# Side-chain changes in a minibinder against a Geobacillus cell wall-associated protein

The target is a cell wall-associated protein from Geobacillus, possibly a single domain of it.

Target sequence: MEGNVVTKNKYDASGNDVTEEVDEEGYVAKKNYDAVGNLLSEYDKKGNKKEYTYDLSNRLKQLLLANGTSVNYGYDANDNMTSKVIRTSDGQSQTFTAS

Starting binder: SNVSFEMIEVLKEEIKMAKQAKKAKGNNKQFRSQAEFFQKALEELQKKGDPEAQPQIEQFEKEVKELQ

The predicted pose of the binder on its target:
């Protein structure tokens, strides 16, 4: 038996969200997942959406915030993250690389 | 100045994701590699020294130390 299973399936007809997580500040996060369990998107209480895309190997390719800020990730053949490019909403970018 | 705030916001989201992965999966190679990126990002924010973002930079520094 795995320990931390949260099941909310029985309450969808009562107006409850299917997947809810409460953060440390008490805000409820609505989350959507793909069939293999990758987080695709989430919303905060104000309706701000965060989007996640993945490459063909199920590695995080891009994080996109509601304000237009994004991060794009690069990897080597051994799945080590080799780069991170942060692009702000005005189009400026900052690149970080690993050796 | 808007660049520093937006950078900090996305980095805080990434560090939240890294903390959740560490809690669920323990310490692993990908998590350690991400910690190095957070340290490099902190150093870049401190080097720029945006006076409007100093409180947020200090808060982010605390978050990076907590990954230890």
């Amino acid at each position: 038996m795995e320990g931390n299973v949260v099941t909310k399936n029985k309450y969808d007809a009562s107006g409850n969200d299917v997947t809810e997580e409460v953060d440390e500040e008490g805000y409820v996060a609505k989350k959507n997942y793909d069939a293999v369990g990758n987080l695709l998107s989430e919303y905060d209480k104000k309706g701000n959406k965060k989007e996640y895309t993945y490459d063909l190997s199920n590695r995080l390719k891009q994080l996109l915030l509601a304000n237009g800020t994004s991060v794009n990730y690069g990897y080597d053949a051994n799945d080590n993250m080799t780069s991170k490019v942060i692009r702000t909403s005005d189009g400026q970018s900052q690149t970080f690389t690993a050796s | 100045s808007n660049v520093s705030f937006e950078m900090i916001e996305v980095l805080k989201e990434e560090i939240k994701m890294a903390k959740q992965a560490k809690k669920a999966k323990g310490n692993n190679k990908q998590f350690r590699s991400q910690a190095e990126f957070f340290q490099k990002a902190l150093e870049e924010l401190q080097k720029k020294g945006d006076p409007e973002a100093q409180p947020q930079i200090e808060q982010f520094e605390k978050e990076v130390k907590e990954l230890q």

All structures and binding outcomes here are computed predictions, with no measurements behind them.

## 1. Glu6 to Ala, Phe37 to Val

In the binder's first helix, Glu6 hydrogen-bonds to target Thr69 and Ser89. In its second, Phe37 lies across target strand residues Met81 to Lys84 and Phe96 to Ala98.

This variant is a poorer predicted binder than the starting design. Ala6 touches Thr69, Val37 makes no stable contact, and the binder shifts. Valine is probably too short to replace the ring, though either change could contribute.

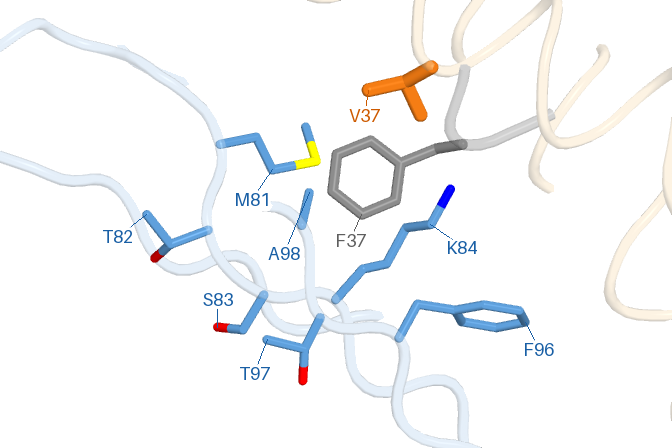
Phe37 to Val beside target Met81, Lys84 and Phe96, with the old side chain gray, the new one orange and target residues blue. Only one of the repeated predictions is pictured each time, with dashes for its possible hydrogen bonds; the discussion ignores those that don't recur across predictions.

## 2. Glu6 to Phe, Phe37 to Met, Ala41 to Val

Along with the same Glu6 and Phe37, this variant changes Ala41, which rests on target Phe96.

The predicted effect is negative. Phe6 finds no lasting partner, Met37 covers the old patch except Ala98, and Val41 stays on Phe96. A flexible methionine may fill that surface less well than a flat ring.

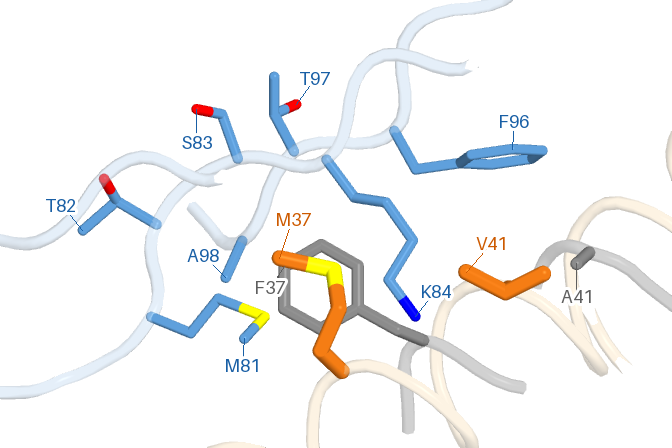
Phe37 to Met and Ala41 to Val near target Met81, Lys84 and Phe96.

## 3. Glu6 to Thr, Lys40 to Leu

Glu6 bonds to target Thr69 and Ser89, and Lys40, in helix 2, to the backbone of target Thr97.

The pair is predicted to be neutral, so the starting design remains the current lead. Thr6 sits against Thr69 and Thr88, and Leu40 against Phe96. The new packing may offset the lost hydrogen bonds.

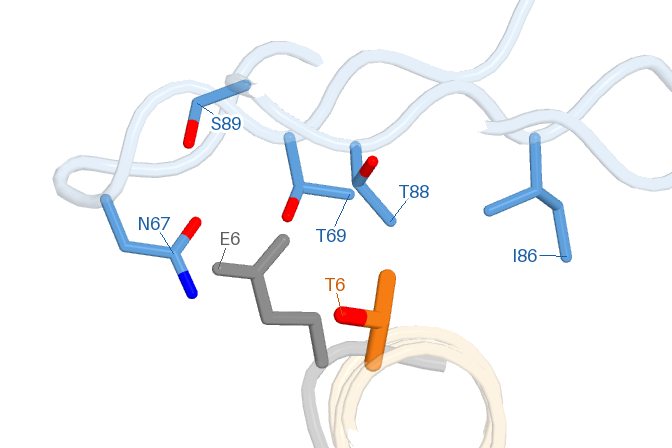
Glu6 to Thr near target Thr69, Thr88 and Ser89.

## 4. Glu6 to Arg, Glu13 to Lys

Both helix 1 acids become basic: Glu6 beside target Thr69, and Glu13, which forms a salt bridge with target Lys50.

Binding is predicted to weaken sharply, and no reliable bound arrangement emerges. Repulsion between Lys13 and Lys50 is a plausible cause, although Arg6 may add to it.

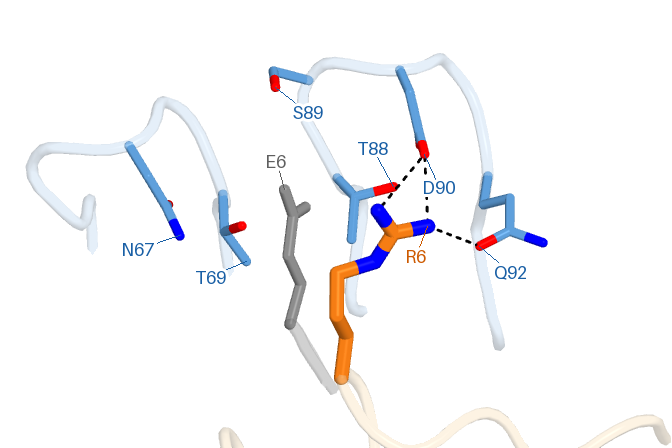
Glu6 to Arg near target Thr69, Ser89 and Asp90.

## 5. Glu13 to Asp, Glu14 to Asn, Glu44 to Gln

Glu13 pairs with target Lys50, while Glu14 pairs with target Lys84 and hydrogen-bonds to Tyr73. Glu44, in helix 2, lies against target Gln94 and Phe96.

The variant is predicted to bind far more weakly, and its placement is uncertain. Shortening one acid and neutralizing the next could compromise both salt bridges.

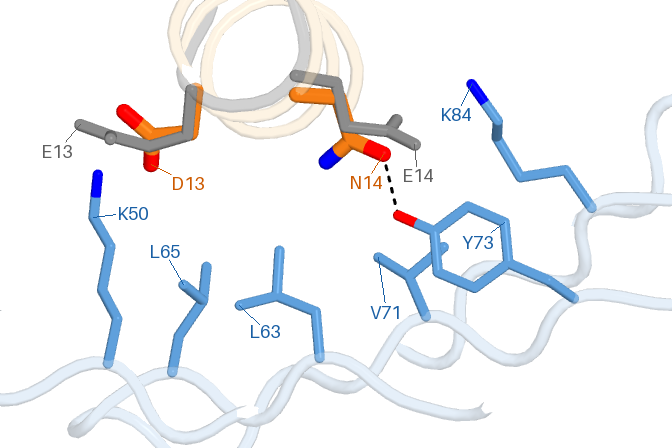
Glu13 to Asp and Glu14 to Asn near target Lys50, Tyr73 and Lys84.

## 6. Glu13 to Arg, Lys40 to Gly

Glu13 is the partner of target Lys50, and Lys40 reaches the backbone of target Thr97.

These changes are predicted to be strongly deleterious, again without a trustworthy model of the complex. A positive charge facing Lys50 is the common thread with variant 4, but glycine may also destabilize helix 2.

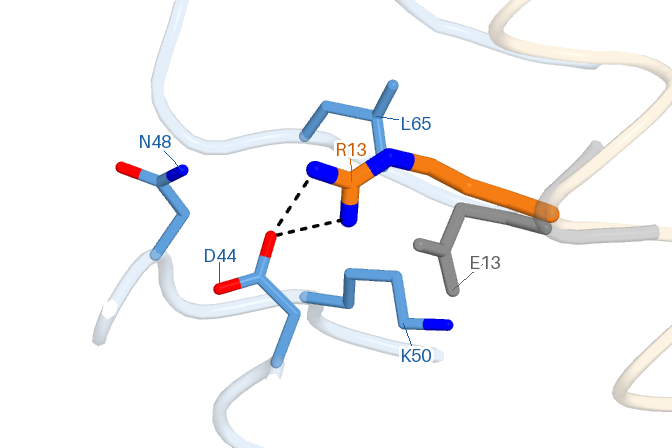
Glu13 to Arg near target Asp44, Lys50 and Leu65.

## 7. Val3 to Leu, Glu6 to Ala

Val3, early in helix 1, only grazes target Thr88, Asp90 and Gln92. Glu6 has its hydrogen bonds to target Thr69 and Ser89.

This is a better predicted binder and becomes the current lead. Leu3 packs against Thr88, Ser93 and Gln94, Ala6 touches Thr69, and binder Asn2 gains a hydrogen bond to target Asp90. Leucine's extra reach probably helps anchor the helix end. Ala6 was also in variant 1, which makes Val37 the likelier problem there.

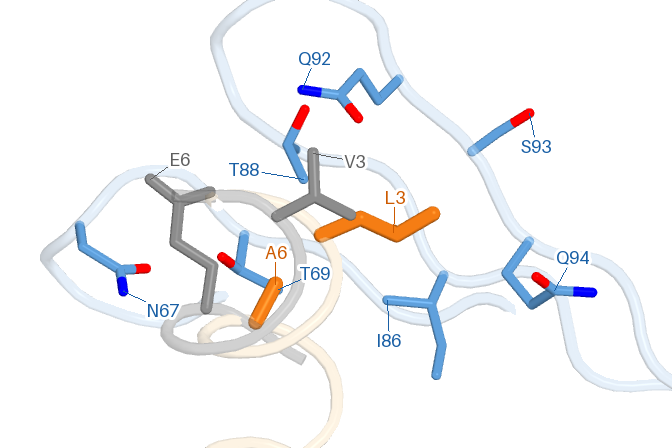
Val3 to Leu and Glu6 to Ala near target Thr69, Thr88, Ser93 and Gln94.

## 8. Glu9 to Phe, Phe37 to Met

Glu9, in helix 1, brushes target Leu65 and Asn67. Phe37 spans the target patch between Met81 and Phe96.

The predicted effect is strongly negative relative to the current lead. Phe9 reaches Leu65, but Met37 no longer contacts Thr82, Ser83 or Lys84, and binder Glu13 packs less against target Lys50. The added ring apparently cannot make up for those losses.

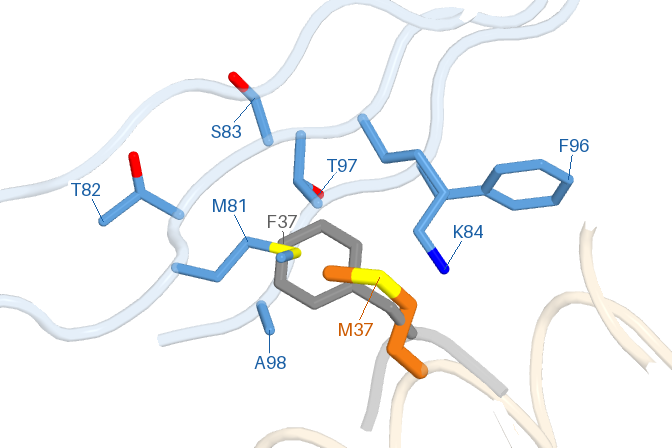
Phe37 to Met beside target Met81 to Lys84 and Phe96 to Ala98.

## 9. Ala6 to Gly, Glu14 to Gln, Lys48 to Arg

Ala6 touches target Thr69, and Glu14 holds target Tyr73 and Lys84. Lys48, in helix 2, hardly reaches target Gln94.

The result is a much poorer predicted binder. Gly6 makes little contact, Gln14 hydrogen-bonds to both old partners without the salt bridge, and Arg48 bonds to Gln94. The missing charge and a helix-weakening glycine are both reasonable suspects.

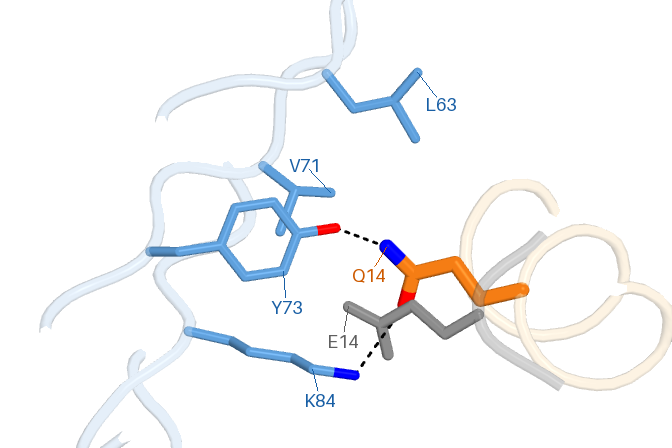
Glu14 to Gln near target Tyr73 and Lys84.

## 10. Val10 to Ile, Gln30 to Leu

Val10, in helix 1, packs against target Val71 and Ile86. Gln30, in helix 2, bonds to the backbone of target Leu60 and touches Tyr75.

Predicted binding is essentially unchanged, and neither change is kept. Ile10 adds contacts with Leu65, Thr69 and Ser70, while Leu30 only skims the target. A gain and a loss may cancel, or both may be minor.

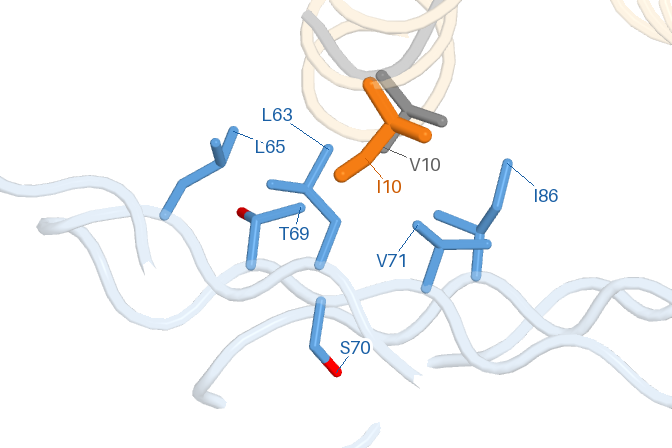
Val10 to Ile among target Leu65, Thr69, Val71 and Ile86.

## 11. Asn2 to His, Lys40 to Leu, Ala41 to Phe

Asn2 hydrogen-bonds to target Asp90. Lys40 and Ala41 both touch target Phe96, and Lys40 also bonds to Thr97 and Ser99.

The combination is predicted to weaken binding. His2 keeps the Asp90 bond, Leu40 keeps only Phe96, and Phe41 extends to Lys84 and Ile86. Since Leu40 was tolerated in variant 3, crowding by Phe41 is one possible explanation.

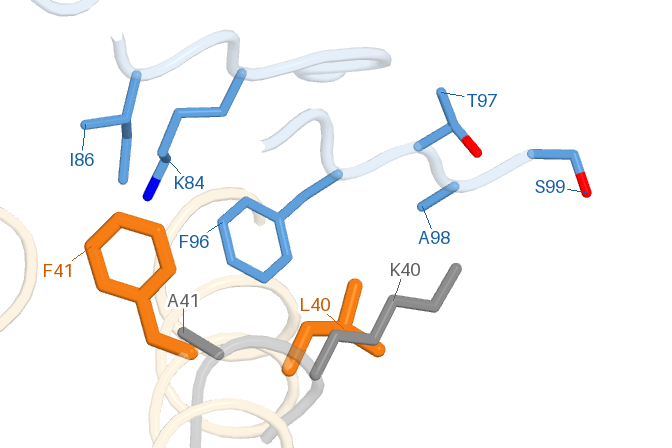
Lys40 to Leu and Ala41 to Phe near target Lys84, Ile86 and Phe96.

## 12. Leu3 to Lys, Met17 to Phe, Phe37 to Met

Leu3 lies on target Thr88, Ser93 and Gln94. Met17, in helix 1, touches target Leu60, and Phe37 covers its patch beside target Phe96.

This variant is predicted to bind more weakly. Phe17 adds contacts with target Leu39 and Tyr52, but Lys3 scarcely touches the target and Met37 loses Thr82 and Ala98. The losses at those two binder positions likely outweigh the new packing.

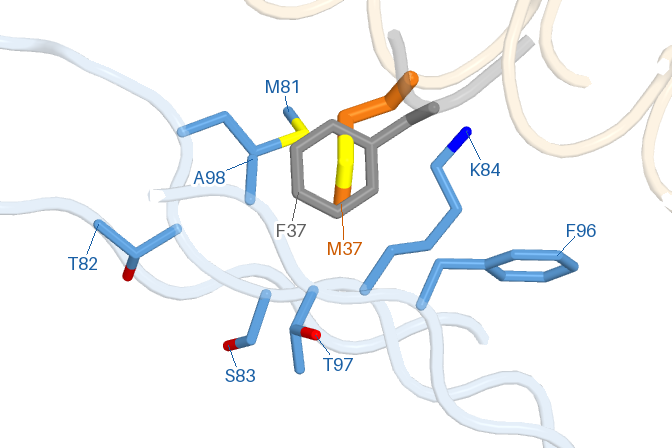
Phe37 to Met near target Met81, Ser83, Lys84 and Phe96.

## 13. Met7 to Tyr, Gln30 to Ala

Met7, in helix 1, packs against target Gln94 and Phe96. Gln30 contacts target Leu60 and Tyr75.

The changes are predicted to be highly deleterious. Tyr7 contacts Ile86 and Phe96, Ala30 has no stable partner, and binder Phe37 loses target Met81. Replacing Gln30 was tolerated in variant 10, so suspicion falls more on the bulky tyrosine.

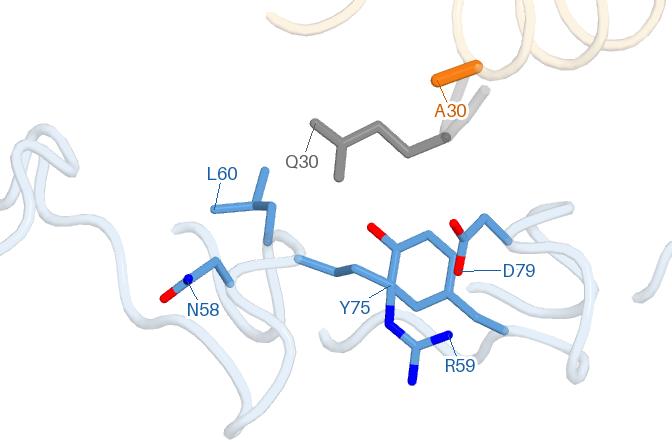
Gln30 to Ala near target Leu60 and Tyr75.

## 14. Gln30 to Leu, Glu36 to Met

Gln30 bonds to the backbone of target Leu60. Glu36, also in helix 2, touches target Ala98 and hydrogen-bonds to Ser99.

The predicted effect is neutral, and the current lead stands. Leu30 has no steady contact, and Met36 retains only Ala98. These peripheral hydrogen bonds seem to contribute little, perhaps because water satisfies them equally well.

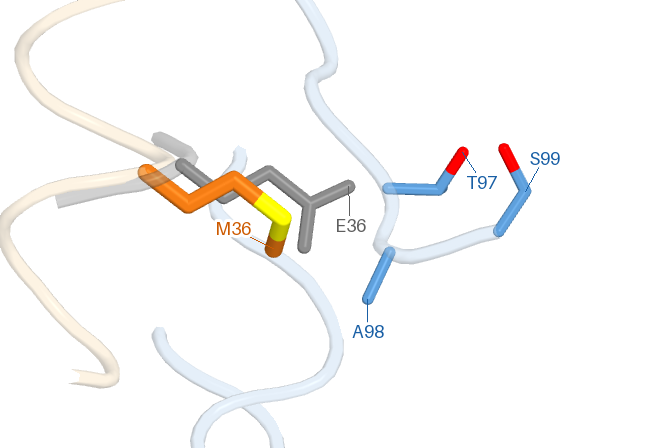
Glu36 to Met beside target Thr97, Ala98 and Ser99.

## 15. Ala6 to Gln, Ala41 to Tyr

These binder alanines rest on target Thr69 and Phe96, respectively.

Enlarging both is predicted to weaken binding greatly. Gln6 bonds to Thr69 and touches Thr88, and Tyr41 reaches Ile86 as well as Phe96, while binder Leu3 loses target Ser93. The contacts do not explain so large a drop, though a ring at position 41 again accompanies a poorer prediction.

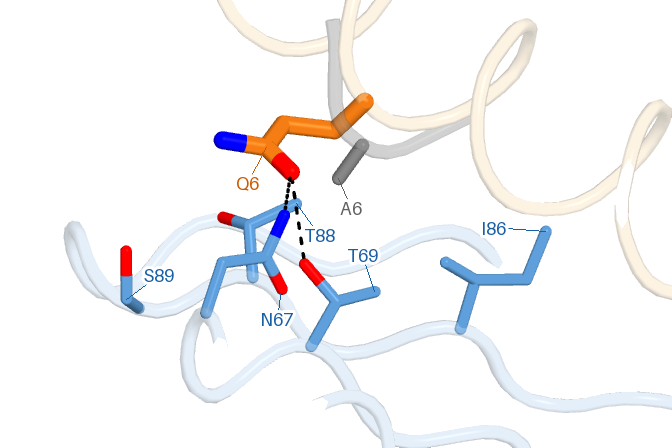
Ala6 to Gln near target Thr69, Thr88 and Ser89.

## 16. Lys40 to Met, Lys48 to Arg

Lys40 touches target Phe96 and bonds to Thr97 and Ser99. Lys48 makes only marginal contact with target Gln94.

The pair is predicted to be beneficial, and both changes enter the current lead. Met40 keeps the Phe96 contact without the hydrogen bonds, Arg48 bonds to Gln94, and binder Glu13 gains a bond to target Tyr52. Methionine plausibly suits the aromatic surface, and arginine has the longer reach. The credit cannot be divided, and Arg48 did not rescue variant 9.

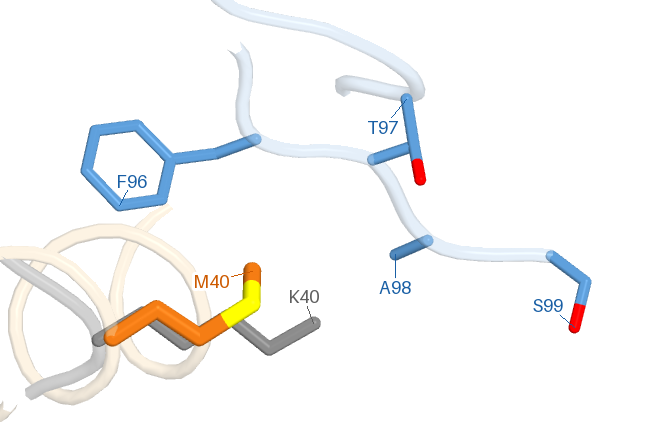
Lys40 to Met near target Phe96, Thr97 and Ser99.

## 17. Met7 to Phe, Ser33 to Ala

In the current lead, Met7 touches target Gln94. Ser33, in helix 2, contacts target Asn80 and hydrogen-bonds to the backbone of Met81.

This is a far poorer predicted binder. Phe7 adds Ile86 and Phe96, but binder Leu3 loses target Ser93 and Gln94, and Ala33 has no lasting contact. The ring may displace the start of helix 1, and the missing serine hydroxyl could matter too.

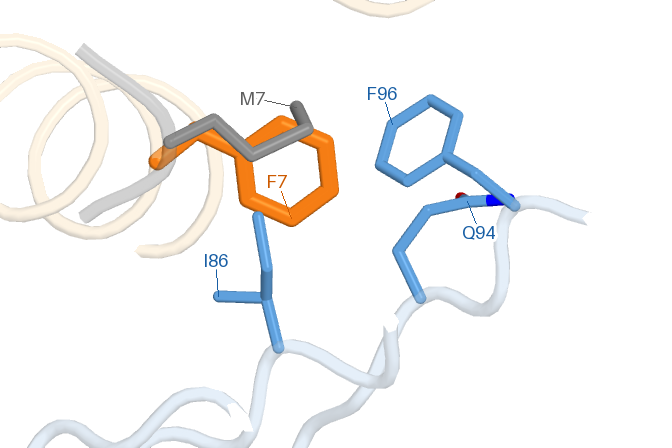
Met7 to Phe among target Ile86, Gln94 and Phe96.

## 18. Ala41 to Thr, Leu42 to Ile, Lys62 to Arg

Ala41 rests on target Phe96. Neither its neighbor Leu42 nor Lys62, in helix 3, has a stable target contact.

The variant is predicted to bind more tightly and becomes the current lead. Thr41 stays on Phe96 and adds a hydrogen bond to target Lys84, a gain with little added bulk. Ile42 and Arg62 remain off the interface, so threonine is the likeliest contributor, although they could act through the binder's fold.

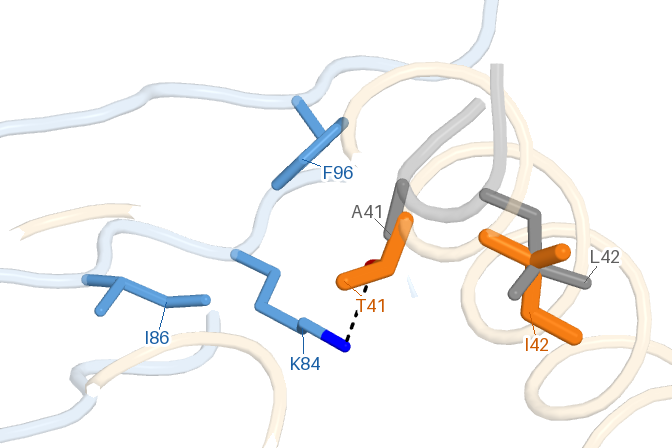
Ala41 to Thr and Leu42 to Ile, with target Lys84, Ile86 and Phe96.

## 19. Asn2 to Arg, Leu11 to Ile, Glu14 to His

In helix 1, Asn2 bonds to target Asp90, Leu11 grazes target Lys84, and Glu14 holds both Tyr73 and Lys84.

The predicted effect is strongly negative. Arg2 forms a salt bridge with Asp90, but Ile11 and His14 make no steady contact. A new charge pair at the helix tip probably cannot replace the central one.

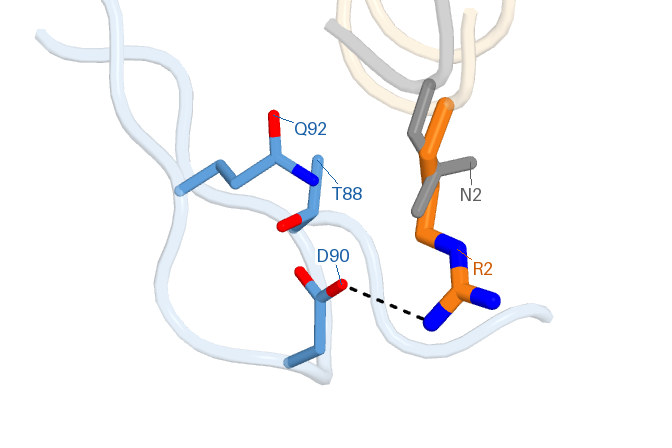
Asn2 to Arg near target Thr88, Asp90 and Gln92.

## The final design and what the predictions favor

Variant 18 is the best overall, a far better predicted binder than the start, with a confidently modelled interface. It carries Leu3, Ala6, Met40, Thr41, Ile42, Arg48 and Arg62.

Final binder: SNLSFAMIEVLKEEIKMAKQAKKAKGNNKQFRSQAEFFQMTIEELQKRGDPEAQPQIEQFEREVKELQ

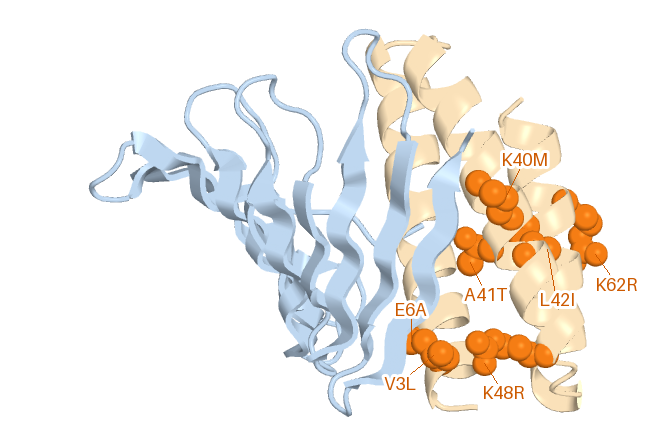
The final complex, with the target pale blue, the binder pale orange and side chains that differ from the start as orange spheres.

The predictions favor two helices laid across the target's strands, although every variant combines changes, so single-position preferences are inferences. On binder helix 1, they favor glutamates at 13 and 14, facing target Lys50 and Lys84. Leucine suits position 3 against target Thr88, Ser93 and Gln94, a small residue suffices at 6, and valine or isoleucine fits at 10 over target Val71 and Ile86.

On binder helix 2, they favor Phe37 across the target's Met81 to Lys84 and Phe96 to Ala98 patch. The best combination adds Met40 and Thr41 on target Phe96, with Thr41 bonding to target Lys84 and Arg48 to target Gln94. The hydrogen bonds from binder positions 30 and 36 appear dispensable.

The changes to avoid are a positive charge at binder position 13, loss of the acid at 14, a smaller side chain at 37, aromatic rings at 7 or 41, and glycine within the contacting helices.